Editing a nanobody against an anti-sigma factor antagonist

The target is an anti-sigma factor antagonist from Methylococcales: MGNAYESKRKQKETKMKFDERQEQKTIVIRPLEKRLDSYVAEELKVHMKNIVRNGHLHIVLDLSDVEFVDSSGLGAIIATLTALRPQGRLMVCGVSDNVLALFRLTRMDRLIPVMGDTDEALRAMSSE

The starting nanobody, numbered sequentially along its chain: EVQLVESGGGLVQAGGSLRLSCVASGITSDRIETAWYRQPPGNERDWVATIILGFTFYADSVKGRFTVSRDNAKNTLYLQMNSLEPEDTATYYCWDHDNNIWGQGTLVTVSS

Predicted complex (target, then binder):
């Protein structure tokens, strides 16, 4: 008795929205998502890798709209850092108290500078 | 002092497997980013794999064939290498980002 047919399900389309701006050598990327989780993590990873592939070596990730990050979201942020090694720099800013607590628990704050806002991050980028 | 010692290299036929180990010793604060690199004879050192905060990343040339892992209780980084090819012949080094130190290397030779 054969039961080998598989229905091909149309993949659910997920389009993250971003605000982006270039400030001198630094690009500021702001995801317009409340959650960075498994639902969006792959799209975030691809987007950030494309930014690095396009030659942007100084990236500020503005998490001001983000209220929750899980391990998939952390993985996407870490993947961005890895793509920037060894020459590029990644900073995060606008991190909520809940997300900051996660960054400290996982020690991500030891790898990626956490700044208060974009102005602070941009100043840190230009002073080096 | 922090030291890294690689082991497990050797001669293996194409299609074979090896498991490399990198034992860290000395006083370290945190070891949150560690990696494997390799230097083929007469060439520059190439990135192979990274483990960082429990996430793993691989160079395209080894993806699906190599697996990096870590045993924190033993301060040991591993590289499981399967389906080895002659192009994998190199001296393999482990690297600790936080201390910016390299091991002495372990030679892997893959014969056809």
């Amino acid at each position: 008795m054969g039961n080998a047919y598989e229905s091909k399900r149309k993949q659910k389309e997920t389009k993250m929205k971003f605000d982006e701006r270039q400030e001198q050598k630094t690009i500021v990327i702001r995801p317009l998502e409340k959650r960075l989780d498994s639902y969006v993590a792959e799209e975030l990873k691809v987007h950030m890798k494309n930014i690095v592939r396009n030659g942007h070596l100084h990236i500020v990730l503005d998490l001001s709209d983000v209220e929750f990050v899980d391990s998939s979201g952390l993985g996407a942020i870490i993947a961005t850092l890895t793509a920037l090694r060894p020459q590029g720099r990644l900073m995060v800013c606008g991190v909520s108290d809940n997300v900051l607590a996660l960054f400290r628990l996982t020690r991500m704050d030891r790898l990626i500078p956490v700044m208060g806002d974009t102005d602070e991050a941009l100043r840190a980028m230009s002073s080096e | 002092e922090v030291q890294l010692v690689e082991s497990g290299g050797g001669l293996v036929q194409a299609g074979g497997s090896l498991r490399l180990s990198c034992v860290a010793s000395g006083i370290t604060s945190d070891r949150i980013e560690t990696a494997w690199y390799r230097q083929p004879p007469g060439n520059e050192r190439d990135w192979v794999a990274t483990i960082i905060l429990g996430f793993t990343f691989y160079a395209d040339s080894v993806k699906g064939r190599f697996t990096v892992s870590r045993d924190n209780a033993k301060n040991t980084l591993y590289l499981q290498m399967n389906s080895l090819e002659p192009e994998d012949t190199a001296t393999y080094y482990c690297w600790d980002h936080d201390n910016n130190i390299w091991g002495q290397g372990t030679l892997v030779t893959v014969s056809s």

All structures and binding changes described here are computed predictions, not laboratory observations.

The starting nanobody is the first reference, the best design so far, and the first edit is L53M. In CDR2, L53 rests against the target's I78, R107, M108 and L111. The L53M variant is predicted to bind worse, and the model cannot place it reliably. Methionine is also hydrophobic, but its longer, more flexible chain may fill this patch less snugly than branched leucine. L53 stays.

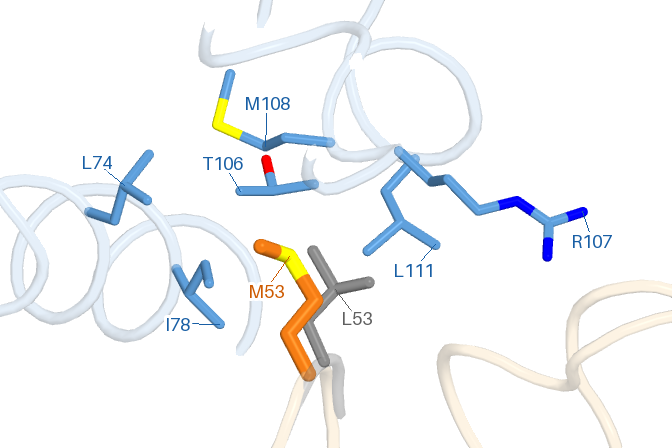
L53M, with the old side chain in gray, the new one in orange and target residues including I78, R107, M108 and L111 in blue. Here and below, any dashes link polar atoms that lie close in one sampled model; the text follows the consensus of the predictions, so the two can differ.

I32G removes a CDR1 side chain that lies against the target's R110 and L111. Placed in the reference, it shifts predicted binding unfavorably and is dropped. No dependable pose emerges, but glycine probably leaves L111 uncovered and may loosen the loop.

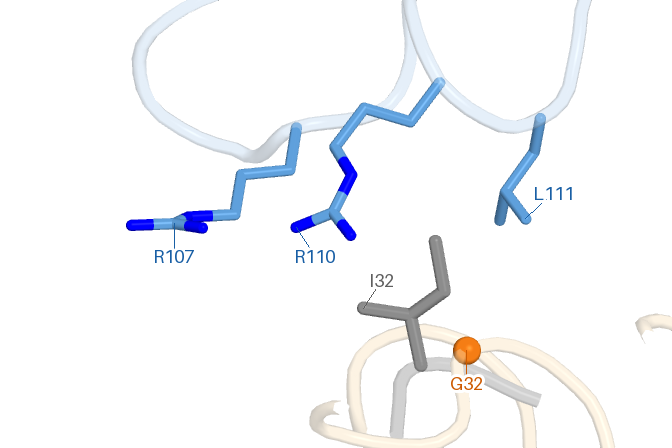
I32G beside target R107, R110 and L111.

The next design combines I32T at the same site with F57L in CDR2, where the phenylalanine covers the target's I78, A79 and T82. Predicted affinity comes out about level, so the reference stands. T32 retains only target L111, and L57 only target A79. The binder's F55 loses target G75, while its W47 picks up target T82 and its E33 and W95 settle against target R85. These gains may offset the smaller side chains.

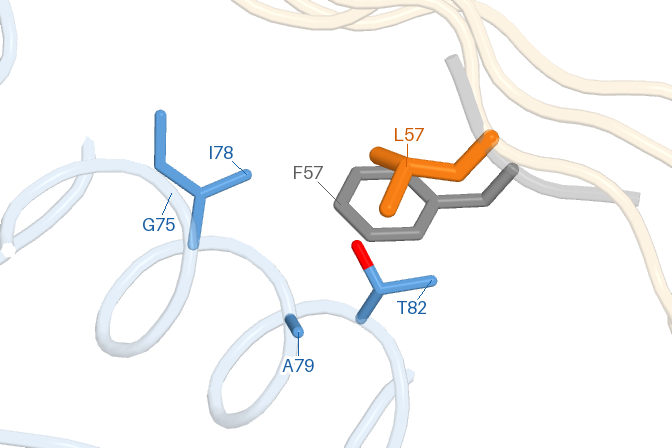
F57L near target G75, I78, A79 and T82.

E33Y is paired with L53M, changing both the CDR1 glutamate that forms a salt bridge with target R85 and the leucine beside target I78 and M108. Together they greatly weaken predicted binding, leave the pose uncertain and are discarded. L53M alone costs less, which suggests that replacing the charge opposite R85 with a bulky neutral ring adds to the damage.

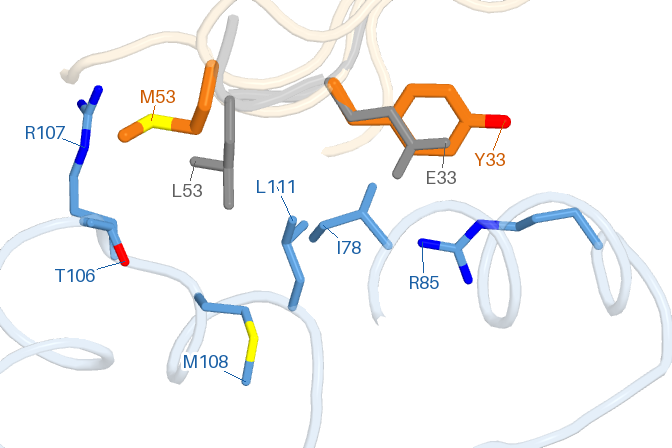
L53M and E33Y laid onto the reference's pose, with target residues including I78, R85, M108 and L111.

I32V shortens the isoleucine next to target R110 and L111 by one carbon. Grafting it onto the reference leaves the modelled grip about the same, and it is not adopted. V32 keeps target L111 and exchanges R110 for R107, while the binder's W47 reaches target T82. A small hydrophobic side chain seems enough to preserve what glycine cannot.

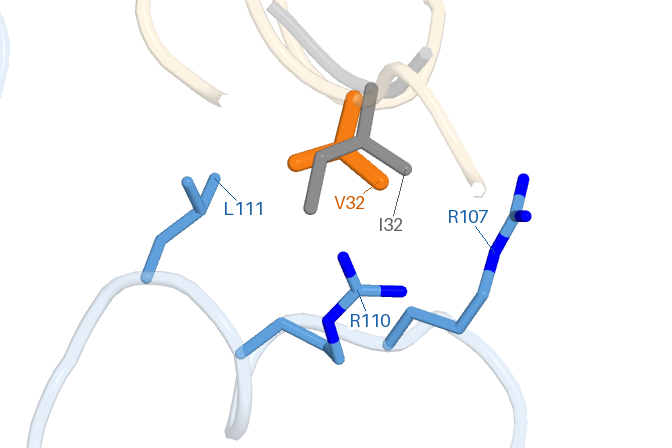
I32V beside target R107, R110 and L111.

Two CDR2 edits follow, I52L and F57Y. I52 touches the target's I78 and L111, and F57 spans its I78, A79 and T82. This variant is predicted to bind far worse, with no trustworthy pose, and is set aside. Leucine's different branching or tyrosine's added hydroxyl could disturb the close fit around target I78, but the pair does not reveal which is responsible.

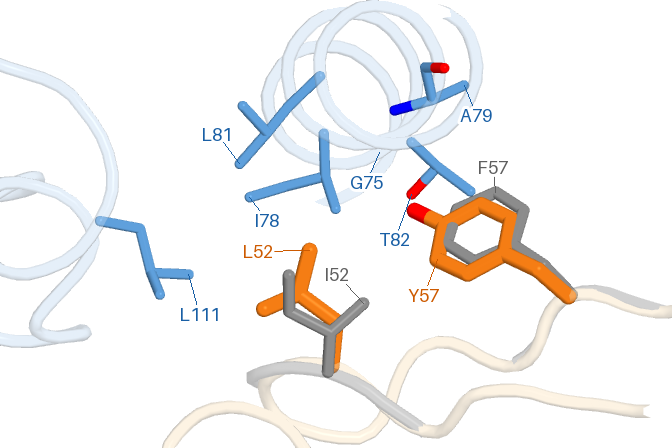
F57Y and I52L laid onto the reference's pose, with target residues including I78, A79, T82 and L111.

F57G takes away the ring that lies over target I78, A79 and T82. In the reference, it moves computed binding in the unfavorable direction, so F57 remains. The model offers no firm placement. Since a design with leucine here holds level, the likely problem is having no side chain at all, which exposes the target helix and makes the binder's backbone more flexible.

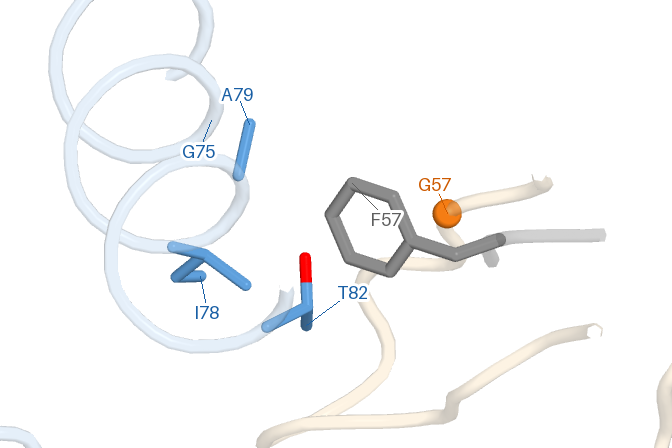
F57G near target G75, I78, A79 and T82.

I32Y enlarges the residue facing target R110 and L111, and comes with N99Y at a CDR3 position that has no lasting target contact. Predicted affinity rises, and this design becomes the reference. Y32 lies against target R107, R110 and L111 and forms a hydrogen bond with R110. The binder's I52 gains target T82, although its D30 loses a salt bridge to target R110. Y99 still makes no lasting contact, so broader coverage at position 32 is the likelier explanation, though neither edit is tested alone.

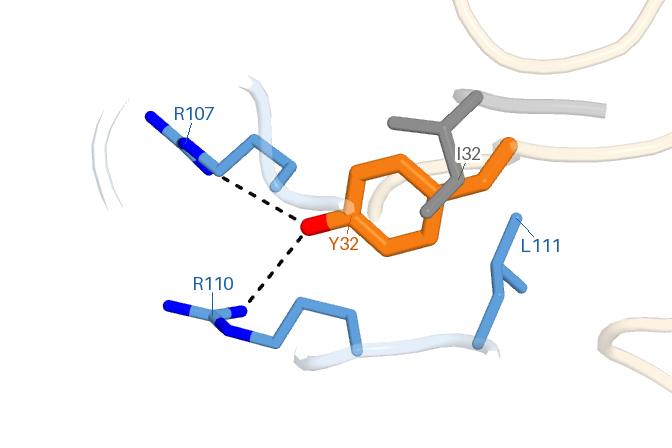
I32Y beside target R107, R110 and L111.

L53V shortens the leucine lodged among target I78, R107, M108 and L111, while H97Q replaces a CDR3 histidine that leans on target R85 and forms a hydrogen bond with it. The pair sharply weakens predicted binding, gives no reliable pose and is rejected. Valine may fall short of the patch, consistent with a need for leucine's shape, but a contribution from glutamine cannot be excluded.

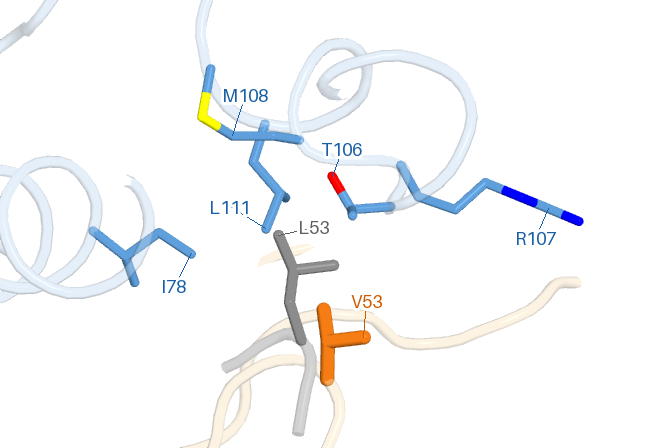
L53V laid onto the reference's pose, with target residues including I78, R107, M108 and L111.

H97E puts a negative charge in place of the histidine hydrogen-bonded to target R85. Grafted onto the reference, it leaves the predicted grip essentially unchanged, so H97 stays for now. E97 lies against target R85 and forms a salt bridge with it, but the binder's K63 also comes close to the target's K49. That repulsion, or the cost of stripping water from a charged group, may cancel the benefit.

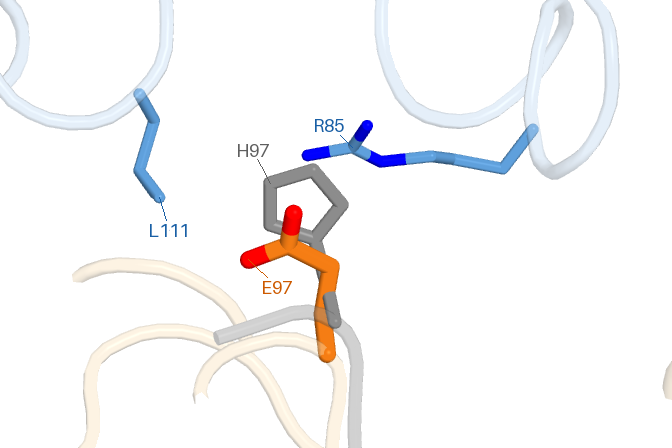
H97E near target R85 and L111.

Y32L replaces the tyrosine that covers target R107, R110 and L111 and forms a hydrogen bond with R110. The Y32L variant is predicted to bind better and becomes the reference. Leucine touches the same residues without the hydrogen bond, and the binder's D30 regains its salt bridge to target R110. Leucine plausibly covers L111 and the nonpolar stems of the arginines while leaving R110 free to pair with D30.

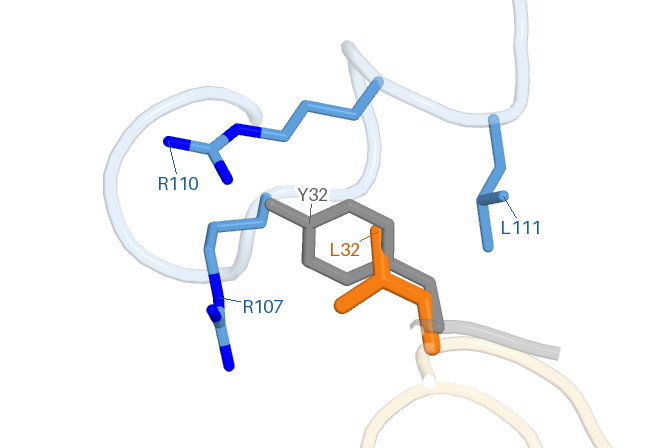
Y32L beside target R107, R110 and L111.

D30S and E33T neutralize two CDR1 acids, with D30 bridging to target R107 and R110, and E33 to target R85. Placed in the reference, they shift predicted binding very unfavorably and are not kept. The pose becomes uncertain. Short hydroxyl side chains cannot form salt bridges, so lost charge pairing is the likely cause, though each edit's share is unknown.

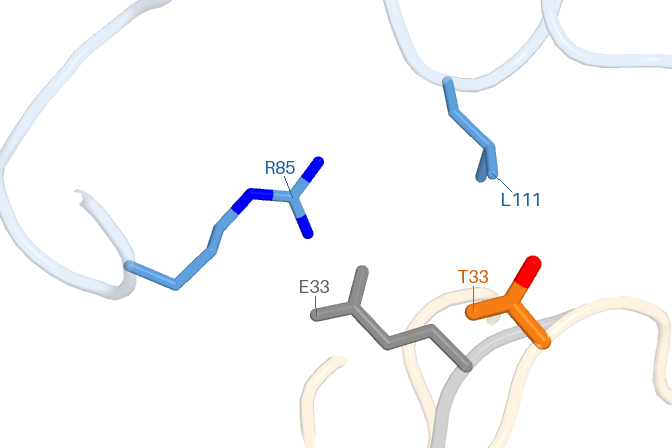
E33T near target R85 and L111.

H97E returns alongside D98E in CDR3. H97 has its hydrogen bond to target R85, whereas D98 has no persistent target contact. Computed affinity goes up, and both edits enter the reference. E97 forms a salt bridge with target R85, and the binder's E33 and W95 now press against that arginine too. E98 stays out of steady contact. H97E alone is neutral in the previous reference, so the gain may depend on D98E or on the leucine now at position 32, and the contacts do not settle which.

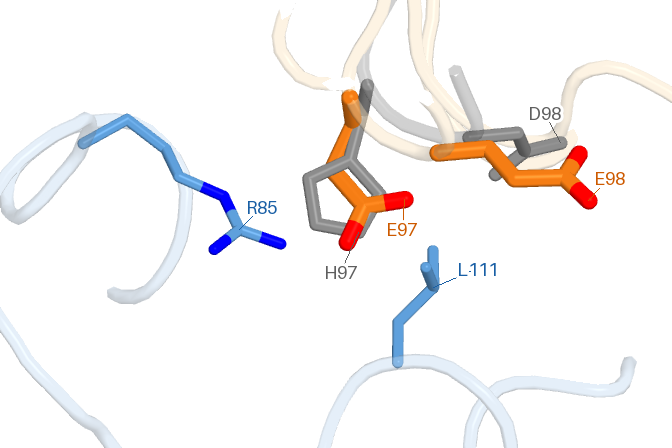
H97E and D98E with target R85 and L111.

E33G removes the glutamate paired with target R85, and F55P replaces a CDR2 ring lying on target L74, G75 and I78. These edits weaken predicted binding severely and are discarded, with no credible pose to inspect. Glycine gives up the charge, while proline offers less hydrophobic surface and constrains the loop. Either could account for the loss.

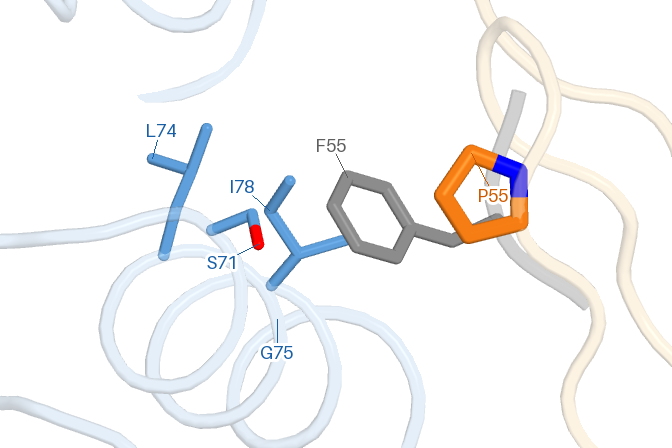
F55P laid onto the reference's pose, with target S71, L74, G75 and I78.

F57N makes the residue over target I78, A79 and T82 smaller and polar, and E97Q removes the charge bridging to target R85. Grafting both onto the reference leaves its modelled grip about where it was, and neither is retained. N57 only grazes the old partners, Q97 only brushes target R85 and L111, and the binder's T50 loses target T82. The thinner contacts do not explain the level result, which suggests some tolerance at both positions.

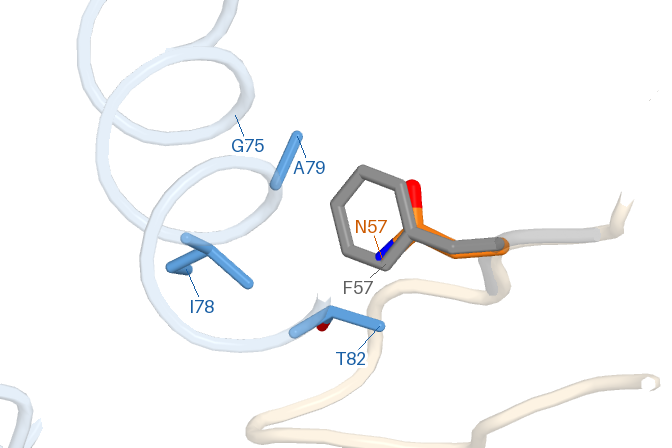
F57N near target G75, I78, A79 and T82.

S29G changes a CDR1 serine with no regular target contact. The variant is predicted to bind about as well, and the reference is unchanged. G29 also stays clear of the target, so there is probably little to gain or lose.

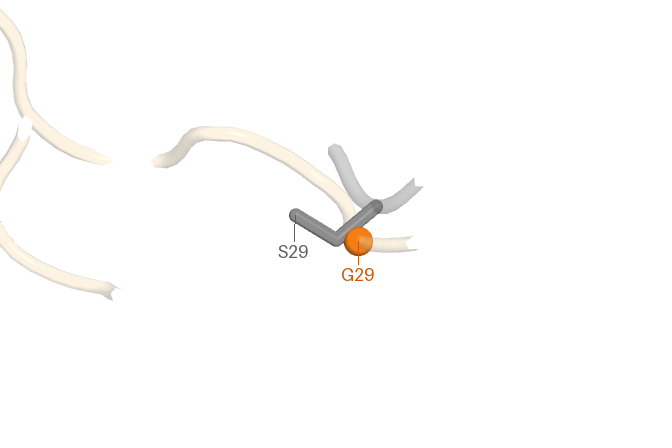
S29G, with no target residue close enough to be drawn.

The best design overall carries I32L, H97E, D98E and N99Y. It is predicted to bind far better than the starting nanobody, although its modelled interface is only moderately certain.

Its sequence is: EVQLVESGGGLVQAGGSLRLSCVASGITSDRLETAWYRQPPGNERDWVATIILGFTFYADSVKGRFTVSRDNAKNTLYLQMNSLEPEDTATYYCWDEEYNIWGQGTLVTVSS

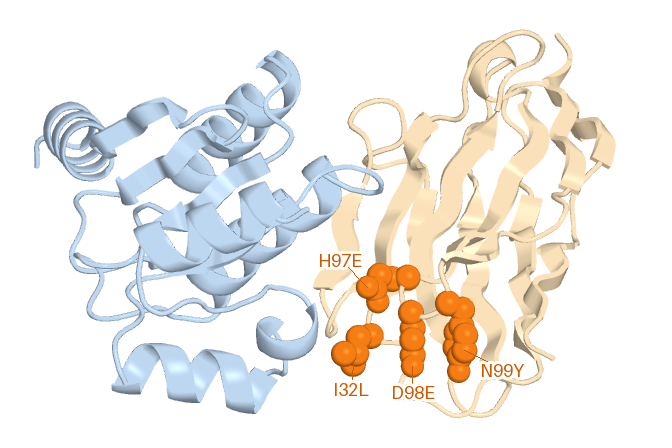
The final complex, with the target in pale blue, the binder in pale orange and side chains that differ from the start as orange spheres.

For this target, the predictions favor a hydrophobic center bordered by acids. The binder's I52, L53, F55 and F57 meet around target I78 and extend over neighbors including L74, T82, M108 and L111. Leucine is the preferred residue tried at binder position 53, and also at position 32, beside target R110 and L111. Position 57 appears to accept smaller side chains, though not glycine.

Around that center, the model favors acids at binder positions 30 and 33, facing target R107 and R110 on one side and R85 on the other. The binder's W95 and E97 also engage R85, although the charge at 97 seems less essential. Its framework D60 pairs with target R53, a contact no edit tests, and its E98 and Y99 are carried along without a clear contact role. The predictions argue against glycine at binder positions 32 and 57, methionine at 53, and the tested combinations that neutralize E33 or alter I52, L53 or F55.